User: The target is the toxin YoeB from Nitrospirota: MTEICTTATFDELFLKLPKKIQAKTEEKTRLFRENHFNPILRTEKLHPRGHDVWSFRVDVHYRIVFKFTGKDTVEFRFVGHYNQIYDYNIFRE

The starting minibinder is: GEEEEERRLRKRLFEATKTLFAALLANAIAAGNEEFARSFREELEEDEQLDSISLGEAEVLLRALREQAETSPRLRRAYESFREAYEALQ

Co-folded model of the target and the binder:
Amino acid sequence: MTEICTTATFDELFLKLPKKIQAKTEEKTRLFRENHFNPILRTEKLHPRGHDVWSFRVDVHYRIVFKFTGKDTVEFRFVGHYNQIYDYNIFRE
Amino acid sequence: GEEEEERRLRKRLFEATKTLFAALLANAIAAGNEEFARSFREELEEDEQLDSISLGEAEVLLRALREQAETSPRLRRAYESFREAYEALQ
């Protein structure tokens, strides 16, 4: 199982989501914890690839961006509309 | 032109993705994995409005499903067709 921690930025963004999207995020996070490469999540590595920063889909418009911090540990850094991903410092080491 | 060809190849990749997901669902049903099958079907119905797959997403699916594709002929065929569609875009 994948161990998840979140950043303050992620927590703030999550609380601003519509309630329906918050619920969907919790459902997709459950699937992610069991298998972060579950096909329905459409997980992909973001560019530049050297930062080991990835995203998966909450729904057609919403994404979670995460970084691997260990073998099966991740840090969630962003949740929101895909057009806003790069407005945040998601590649910070 | 080249733009029309790329659009055609990306559509082919997305159609192969749908076939691959159908084969995954069928494989789960045949294996008696009812909880996965129900959950997966529900997610596919909710995501029906998605109209594309990125090359980054496809690359991950190829790696993640390579071993599982060996578990049934239907899943293997769908996987191979998906791989061919992805490779046509490289």
């Amino acid at each position: 199982m994948t161990e998840i921690c979140t950043t303050a930025t992620f927590d703030e963004l999550f609380l601003k989501l519509p309630k329906k999207i918050q619920a969907k995020t919790e459902e997709k996070t459950r699937l992610f914890r069991e298998n972060h490469f579950n096909p329905i999540l459409r997980t992909e590595k973001l560019h530049p690839r050297g930062h080991d920063v990835w995203s998966f889909r909450v729904d057609v418009h919403y994404r979670i961006v995460f970084k691997f911090t260990g073998k099966d540990t991740v840090e969630f850094r962003f949740v929101g509309h895909y057009n806003q991903i790069y407005d945040y410092n998601i590649f910070r080491e | 032109g080249e733009e029309e060809e790329e659009r055609r190849l990306r559509k082919r990749l997305f159609e192969a993705t749908k076939t691959l997901f159908a084969a995954l669902l069928a494989n789960a049903i045949a294996a008696g994995n009812e909880e996965f099958a129900r959950s997966f079907r529900e997610e596919l119905e909710e995501d029906e409005q998605l109209d594309s797959i990125s090359l980054g997403e496809a690359e991950v699916l190829l790696r993640a499903l390579r071993e599982q594709a060996e578990t049934s002929p239907r899943l293997r065929r769908a996987y191979e067709s998906f791989r061919e569609a992805y490779e046509a875009l490289q």

How does it sit?

Reply: All structures and changes in binding here are predictions, not measurements. The binder's Phe21 and Leu24 (helix 1) and Leu61 and Leu65 (helix 3) surround YoeB's Pro39, while helix 2 covers YoeB's Ile40. Binder carboxylates pair with the target's Lys24, Lys28, Arg49 and Arg57. This design is our first reference.

User: What does Phe21Met/Val60Phe do?

Reply: It is predicted to weaken binding sharply, leaving no reliable placement. Phe21 rests on the target's Pro39 and Val60 on its Phe37. Losing one ring or crowding in another could be responsible.

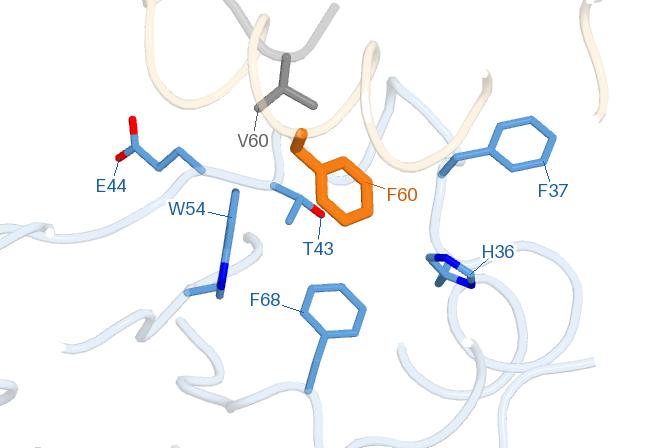
Val60Phe near target Phe37, Thr43 and Trp54, with the old side chain gray, the new orange and the target blue. In every panel, a dashed line is a polar contact in that particular model; the text goes by what most predictions agree on, which may be fewer bonds.

User: And Glu57Asp, in helix 3?

Reply: The modelled interface deteriorates badly, with no trustworthy pose. Glu57 lies against YoeB's Arg42 and Glu44 and pairs with its Arg57. Aspartate keeps the charge but, one carbon shorter, probably lacks the reach.

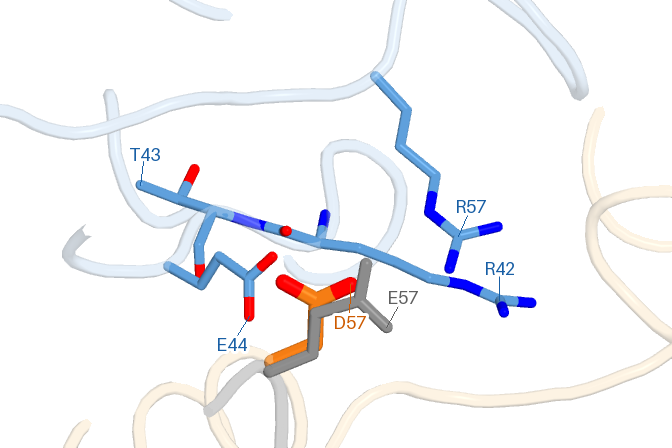
Glu57Asp overlaid on the reference pose, near target Arg42, Glu44 and Arg57.

User: What about Phe36Tyr, in helix 2?

Reply: It is predicted to strengthen binding and becomes the reference. The ring, which grazed YoeB's Asn38, now also brushes Pro39, too little to explain the gain. Elsewhere, the binder's Glu43 swaps target Lys28 for Arg42, which also gains a backbone hydrogen bond with binder Gln49.

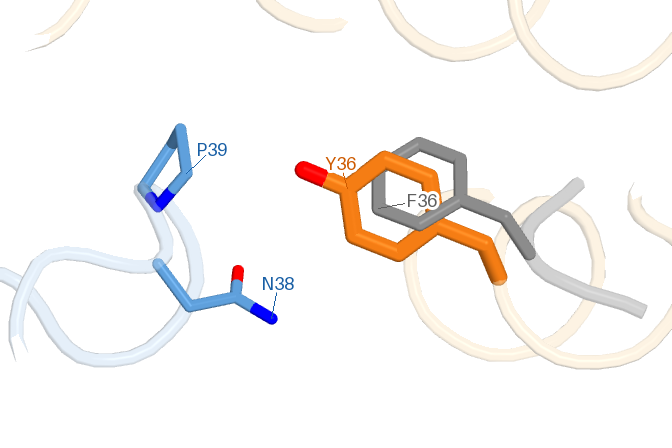
Phe36Tyr beside target Asn38 and Pro39.

User: How does Val60Asn/Arg63Gln fare?

Reply: This helix 3 mutant is less likely to bind, by the model. Asn60 keeps valine's contacts with YoeB's Phe37 and Thr43 and adds a hydrogen bond to the latter's backbone, but partly burying an amide may cost more than that returns. Neither residue at 63 makes lasting contact.

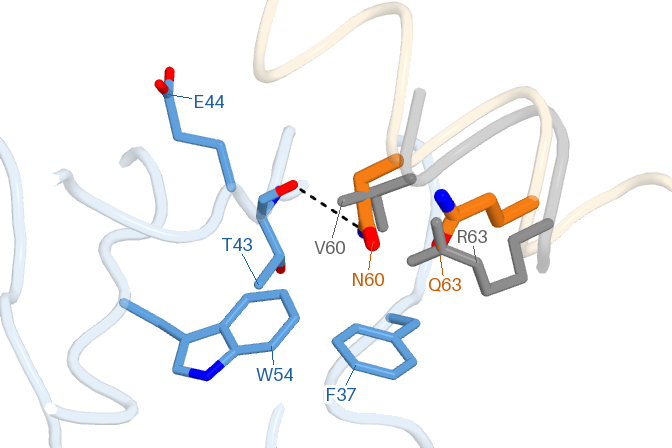
Val60Asn/Arg63Gln, with target Phe37, Thr43, Glu44 and Trp54.

User: And Leu50Glu/Arg63Gln?

Reply: The pair is predicted to impair binding. Leu50, in helix 2, only skims YoeB's Arg42, whereas glutamate forms salt bridges with both that residue and target Arg57. However, the binder's Gln49 loses its hydrogen bond, and stripping water from the new charge may be costly. Gln63 again stays clear.

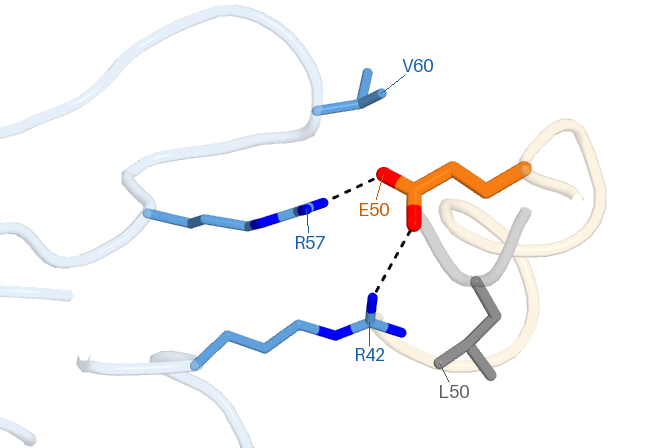
Leu50Glu near target Arg42, Arg57 and Val60, with the old binder overlaid on the new pose.

User: What happens with Glu6Arg/Glu43Val?

Reply: The modelled interface improves, and both mutations enter the reference. Position 6, in helix 1, has no persistent contact either way. In helix 2, Val43 replaces a salt bridge to YoeB's Arg42 with packing against it. The binder's Phe21 also reaches that arginine, its Tyr36 hydrogen-bonds to target Asn38, and its Glu42 pairs with target Lys24. Valine may let the helix settle better, though its effect is not isolated.

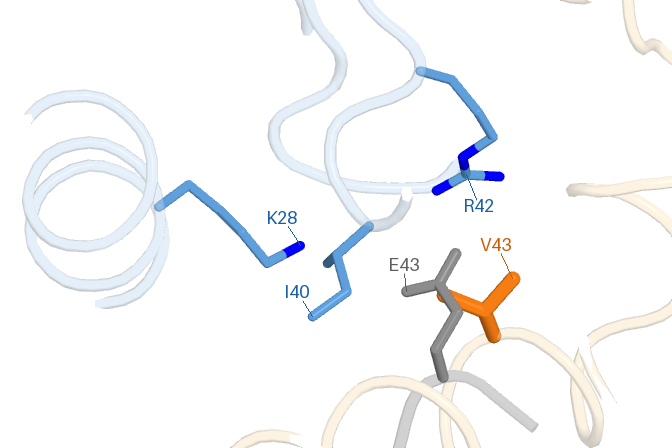
Glu43Val among target Lys28, Ile40 and Arg42.

User: What does Tyr36Phe do here?

Reply: Binding is predicted to weaken greatly. Tyr36 now lies against YoeB's Leu31 and Ile40 while bonding to Asn38. Phenylalanine loses that bond and only grazes Leu31 and Asn38, suggesting that the hydroxyl holds the ring in place.

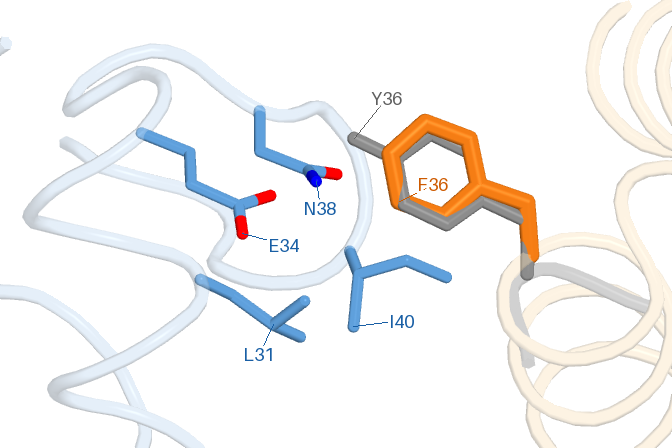
Tyr36Phe with target Leu31, Asn38 and Ile40.

User: And Phe21Leu?

Reply: By the model, it is far less likely to bind. Phenylalanine spans the target's Pro39 and Arg42, while leucine merely brushes the arginine. Hydrophobicity alone seems insufficient without the broad ring.

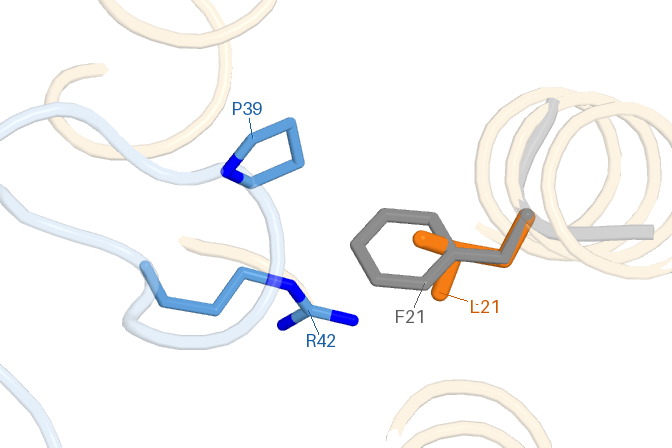
Phe21Leu beside target Pro39 and Arg42.

User: How about Tyr36Asn?

Reply: It is predicted to impair binding severely. Asparagine can form hydrogen bonds, yet keeps none of tyrosine's contacts with YoeB's Leu31, Asn38 and Ile40. The site appears to need both ring and hydroxyl.

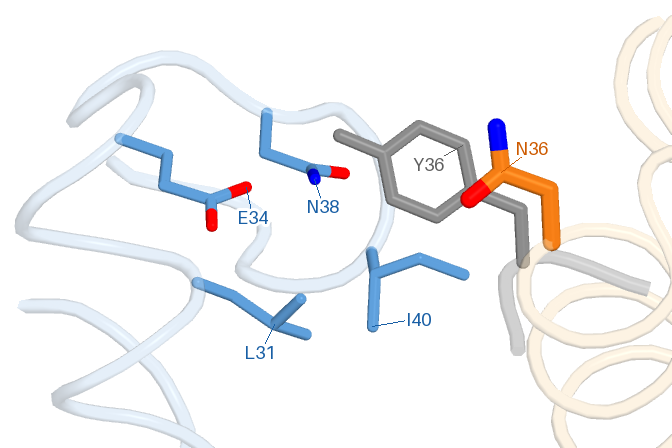
Tyr36Asn with target Leu31, Asn38 and Ile40.

User: What comes of Glu46Gln/Glu59Met?

Reply: The modelled interface deteriorates markedly. Gln46, in helix 2, sits closer to the target's Val60, but Met59, in helix 3, gives up the salt bridge to its Arg49. That lost pairing is a plausible cause, though both charges go together.

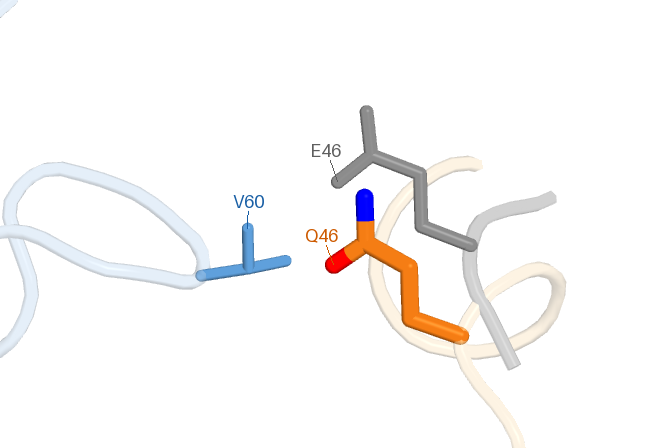
Glu46Gln beside target Val60.

User: And Gly56Ala, in helix 3?

Reply: A large weakening of binding is predicted. Glycine skims YoeB's Thr43 and Glu44, and alanine its Glu44 and Lys45, while the binder's Phe21 and Val43 come off target Arg42. Even a methyl group may disturb this close approach.

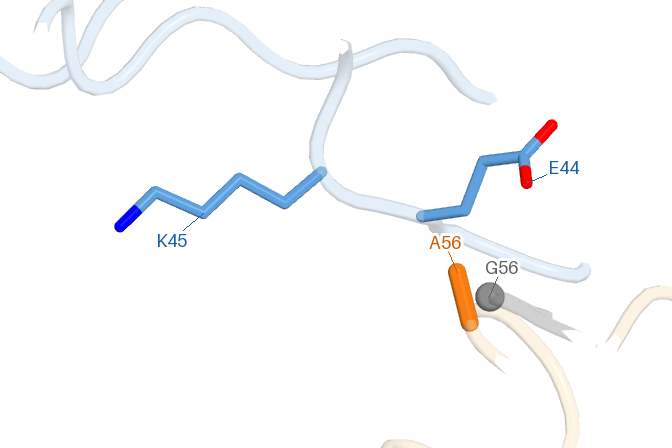
Gly56Ala near target Glu44 and Lys45.

User: What does Ser39Leu/Arg63Gln do?

Reply: This mutant is more likely to bind, by the model, and takes over as the reference. Ser39, in helix 2, touches YoeB's Ile40, while leucine covers Leu31 too, suiting that hydrophobic patch. Some binder packing on target Pro39 is lost. Gln63 remains out of contact, making leucine the likelier contributor, though it is never tried alone.

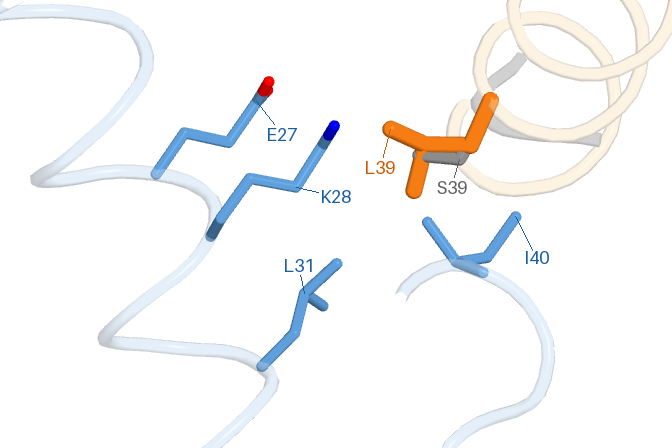
Ser39Leu with target Leu31 and Ile40.

User: How does Glu46Arg/Glu59Gln fare?

Reply: It is predicted to impair binding heavily, and no dependable pose emerges. Glu46 lies against YoeB's Asp59 and Val60, and Glu59 pairs with its Arg49. Removing that pair again, or adding positive charge near an arginine-rich surface, could explain it.

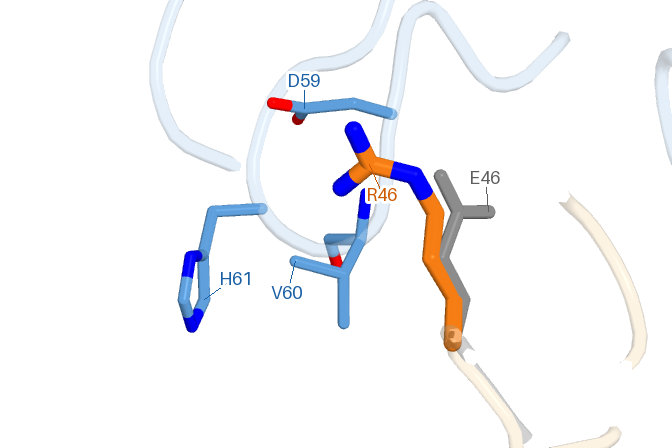
Glu46Arg overlaid on the reference pose, near target Asp59, Val60 and His61.

User: And Ile53Leu/Leu61Ser?

Reply: The modelled interface deteriorates greatly, and the binder shifts. Either residue at loop position 53 only grazes YoeB's Arg42. Ser61 abandons leucine's packing on target Pro39, so losing that hydrophobic support is the likelier cause.

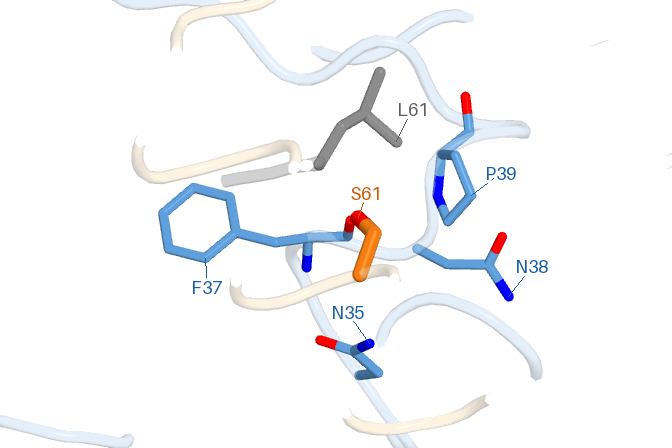
Leu61Ser near target Asn35, Phe37 and Pro39, with the old binder overlaid on the new pose.

User: What about Ser54Met, in the same loop?

Reply: Binding is predicted to weaken substantially. Serine hydrogen-bonds to YoeB's Glu44, which methionine only brushes, and the binder's Phe21 slips off target Arg42. The small hydroxyl probably anchors the loop.

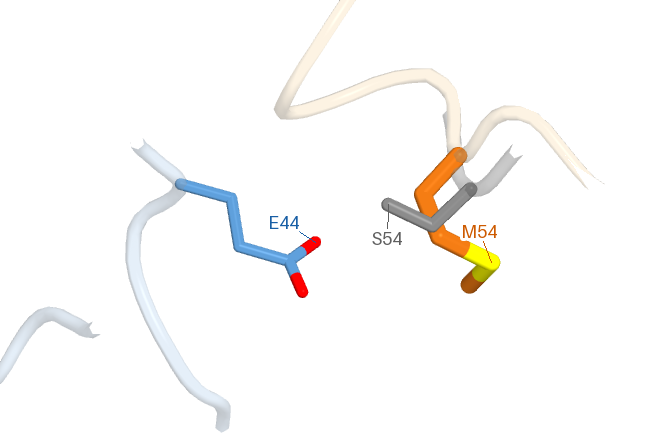
Ser54Met beside target Glu44.

User: And Ser52Val/Val60Ala?

Reply: The model makes this mutant less likely to bind. Val52, in the loop, turns a faint contact with YoeB's Arg57 into a backbone hydrogen bond. Ala60, however, leaves target Phe37 and hardly reaches Thr43, and that lost packing may outweigh the gain.

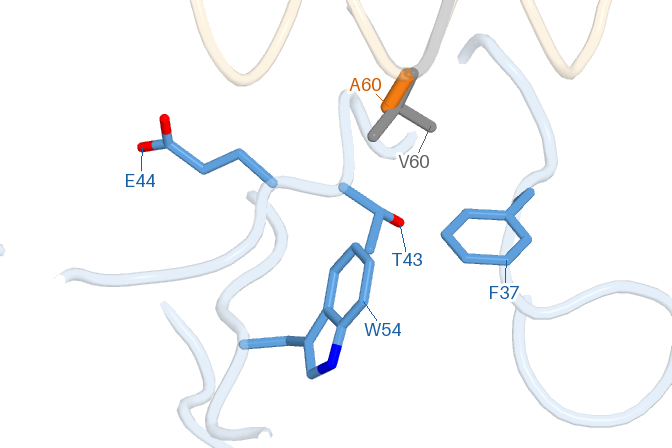
Val60Ala near target Phe37 and Thr43.

User: Which design comes out best overall?

Reply: The one carrying Glu6Arg/Phe36Tyr/Ser39Leu/Glu43Val/Arg63Gln, which is predicted to bind far better than the start, with a confidently modelled interface: GEEEERRRLRKRLFEATKTLFAALLANAIAAGNEEYARLFREVLEEDEQLDSISLGEAEVLLQALREQAETSPRLRRAYESFREAYEALQ

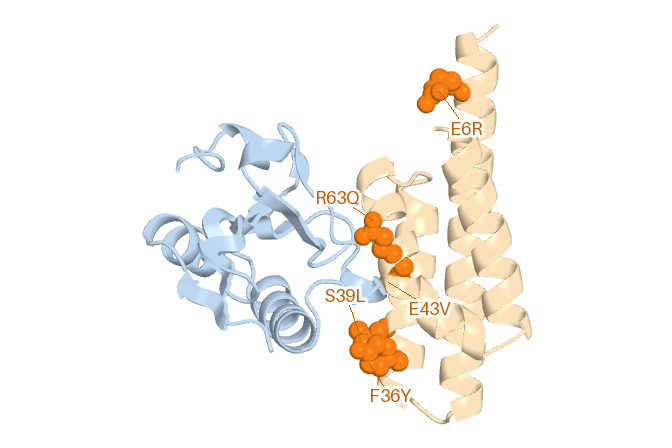
The final complex, with the target pale blue, the binder pale orange and the changed side chains as orange spheres.

User: So what does YoeB want from a binder?

Reply: The predictions favor hydrophobic cover over its Leu31, Phe37, Pro39 and Ile40, bordered by well-placed polar groups. On the binder, that means an aromatic Phe21 against target Pro39 and Arg42, and Tyr36 offering its ring to target Ile40 and its hydroxyl to Asn38. Ser54 bonds to the target's Glu44, Glu57 has the length to reach its Arg57, and Gly56 leaves room.

Mutations made in pairs give more tentative support for aliphatic side chains at binder positions 39, 43, 60 and 61, and for Glu59 opposite target Arg49. The predictions argue against shrinking the packing residues, enlarging binder positions 54 or 56, or assuming that an extra salt bridge or hydrogen bond repays the loss of a hydrophobic side chain.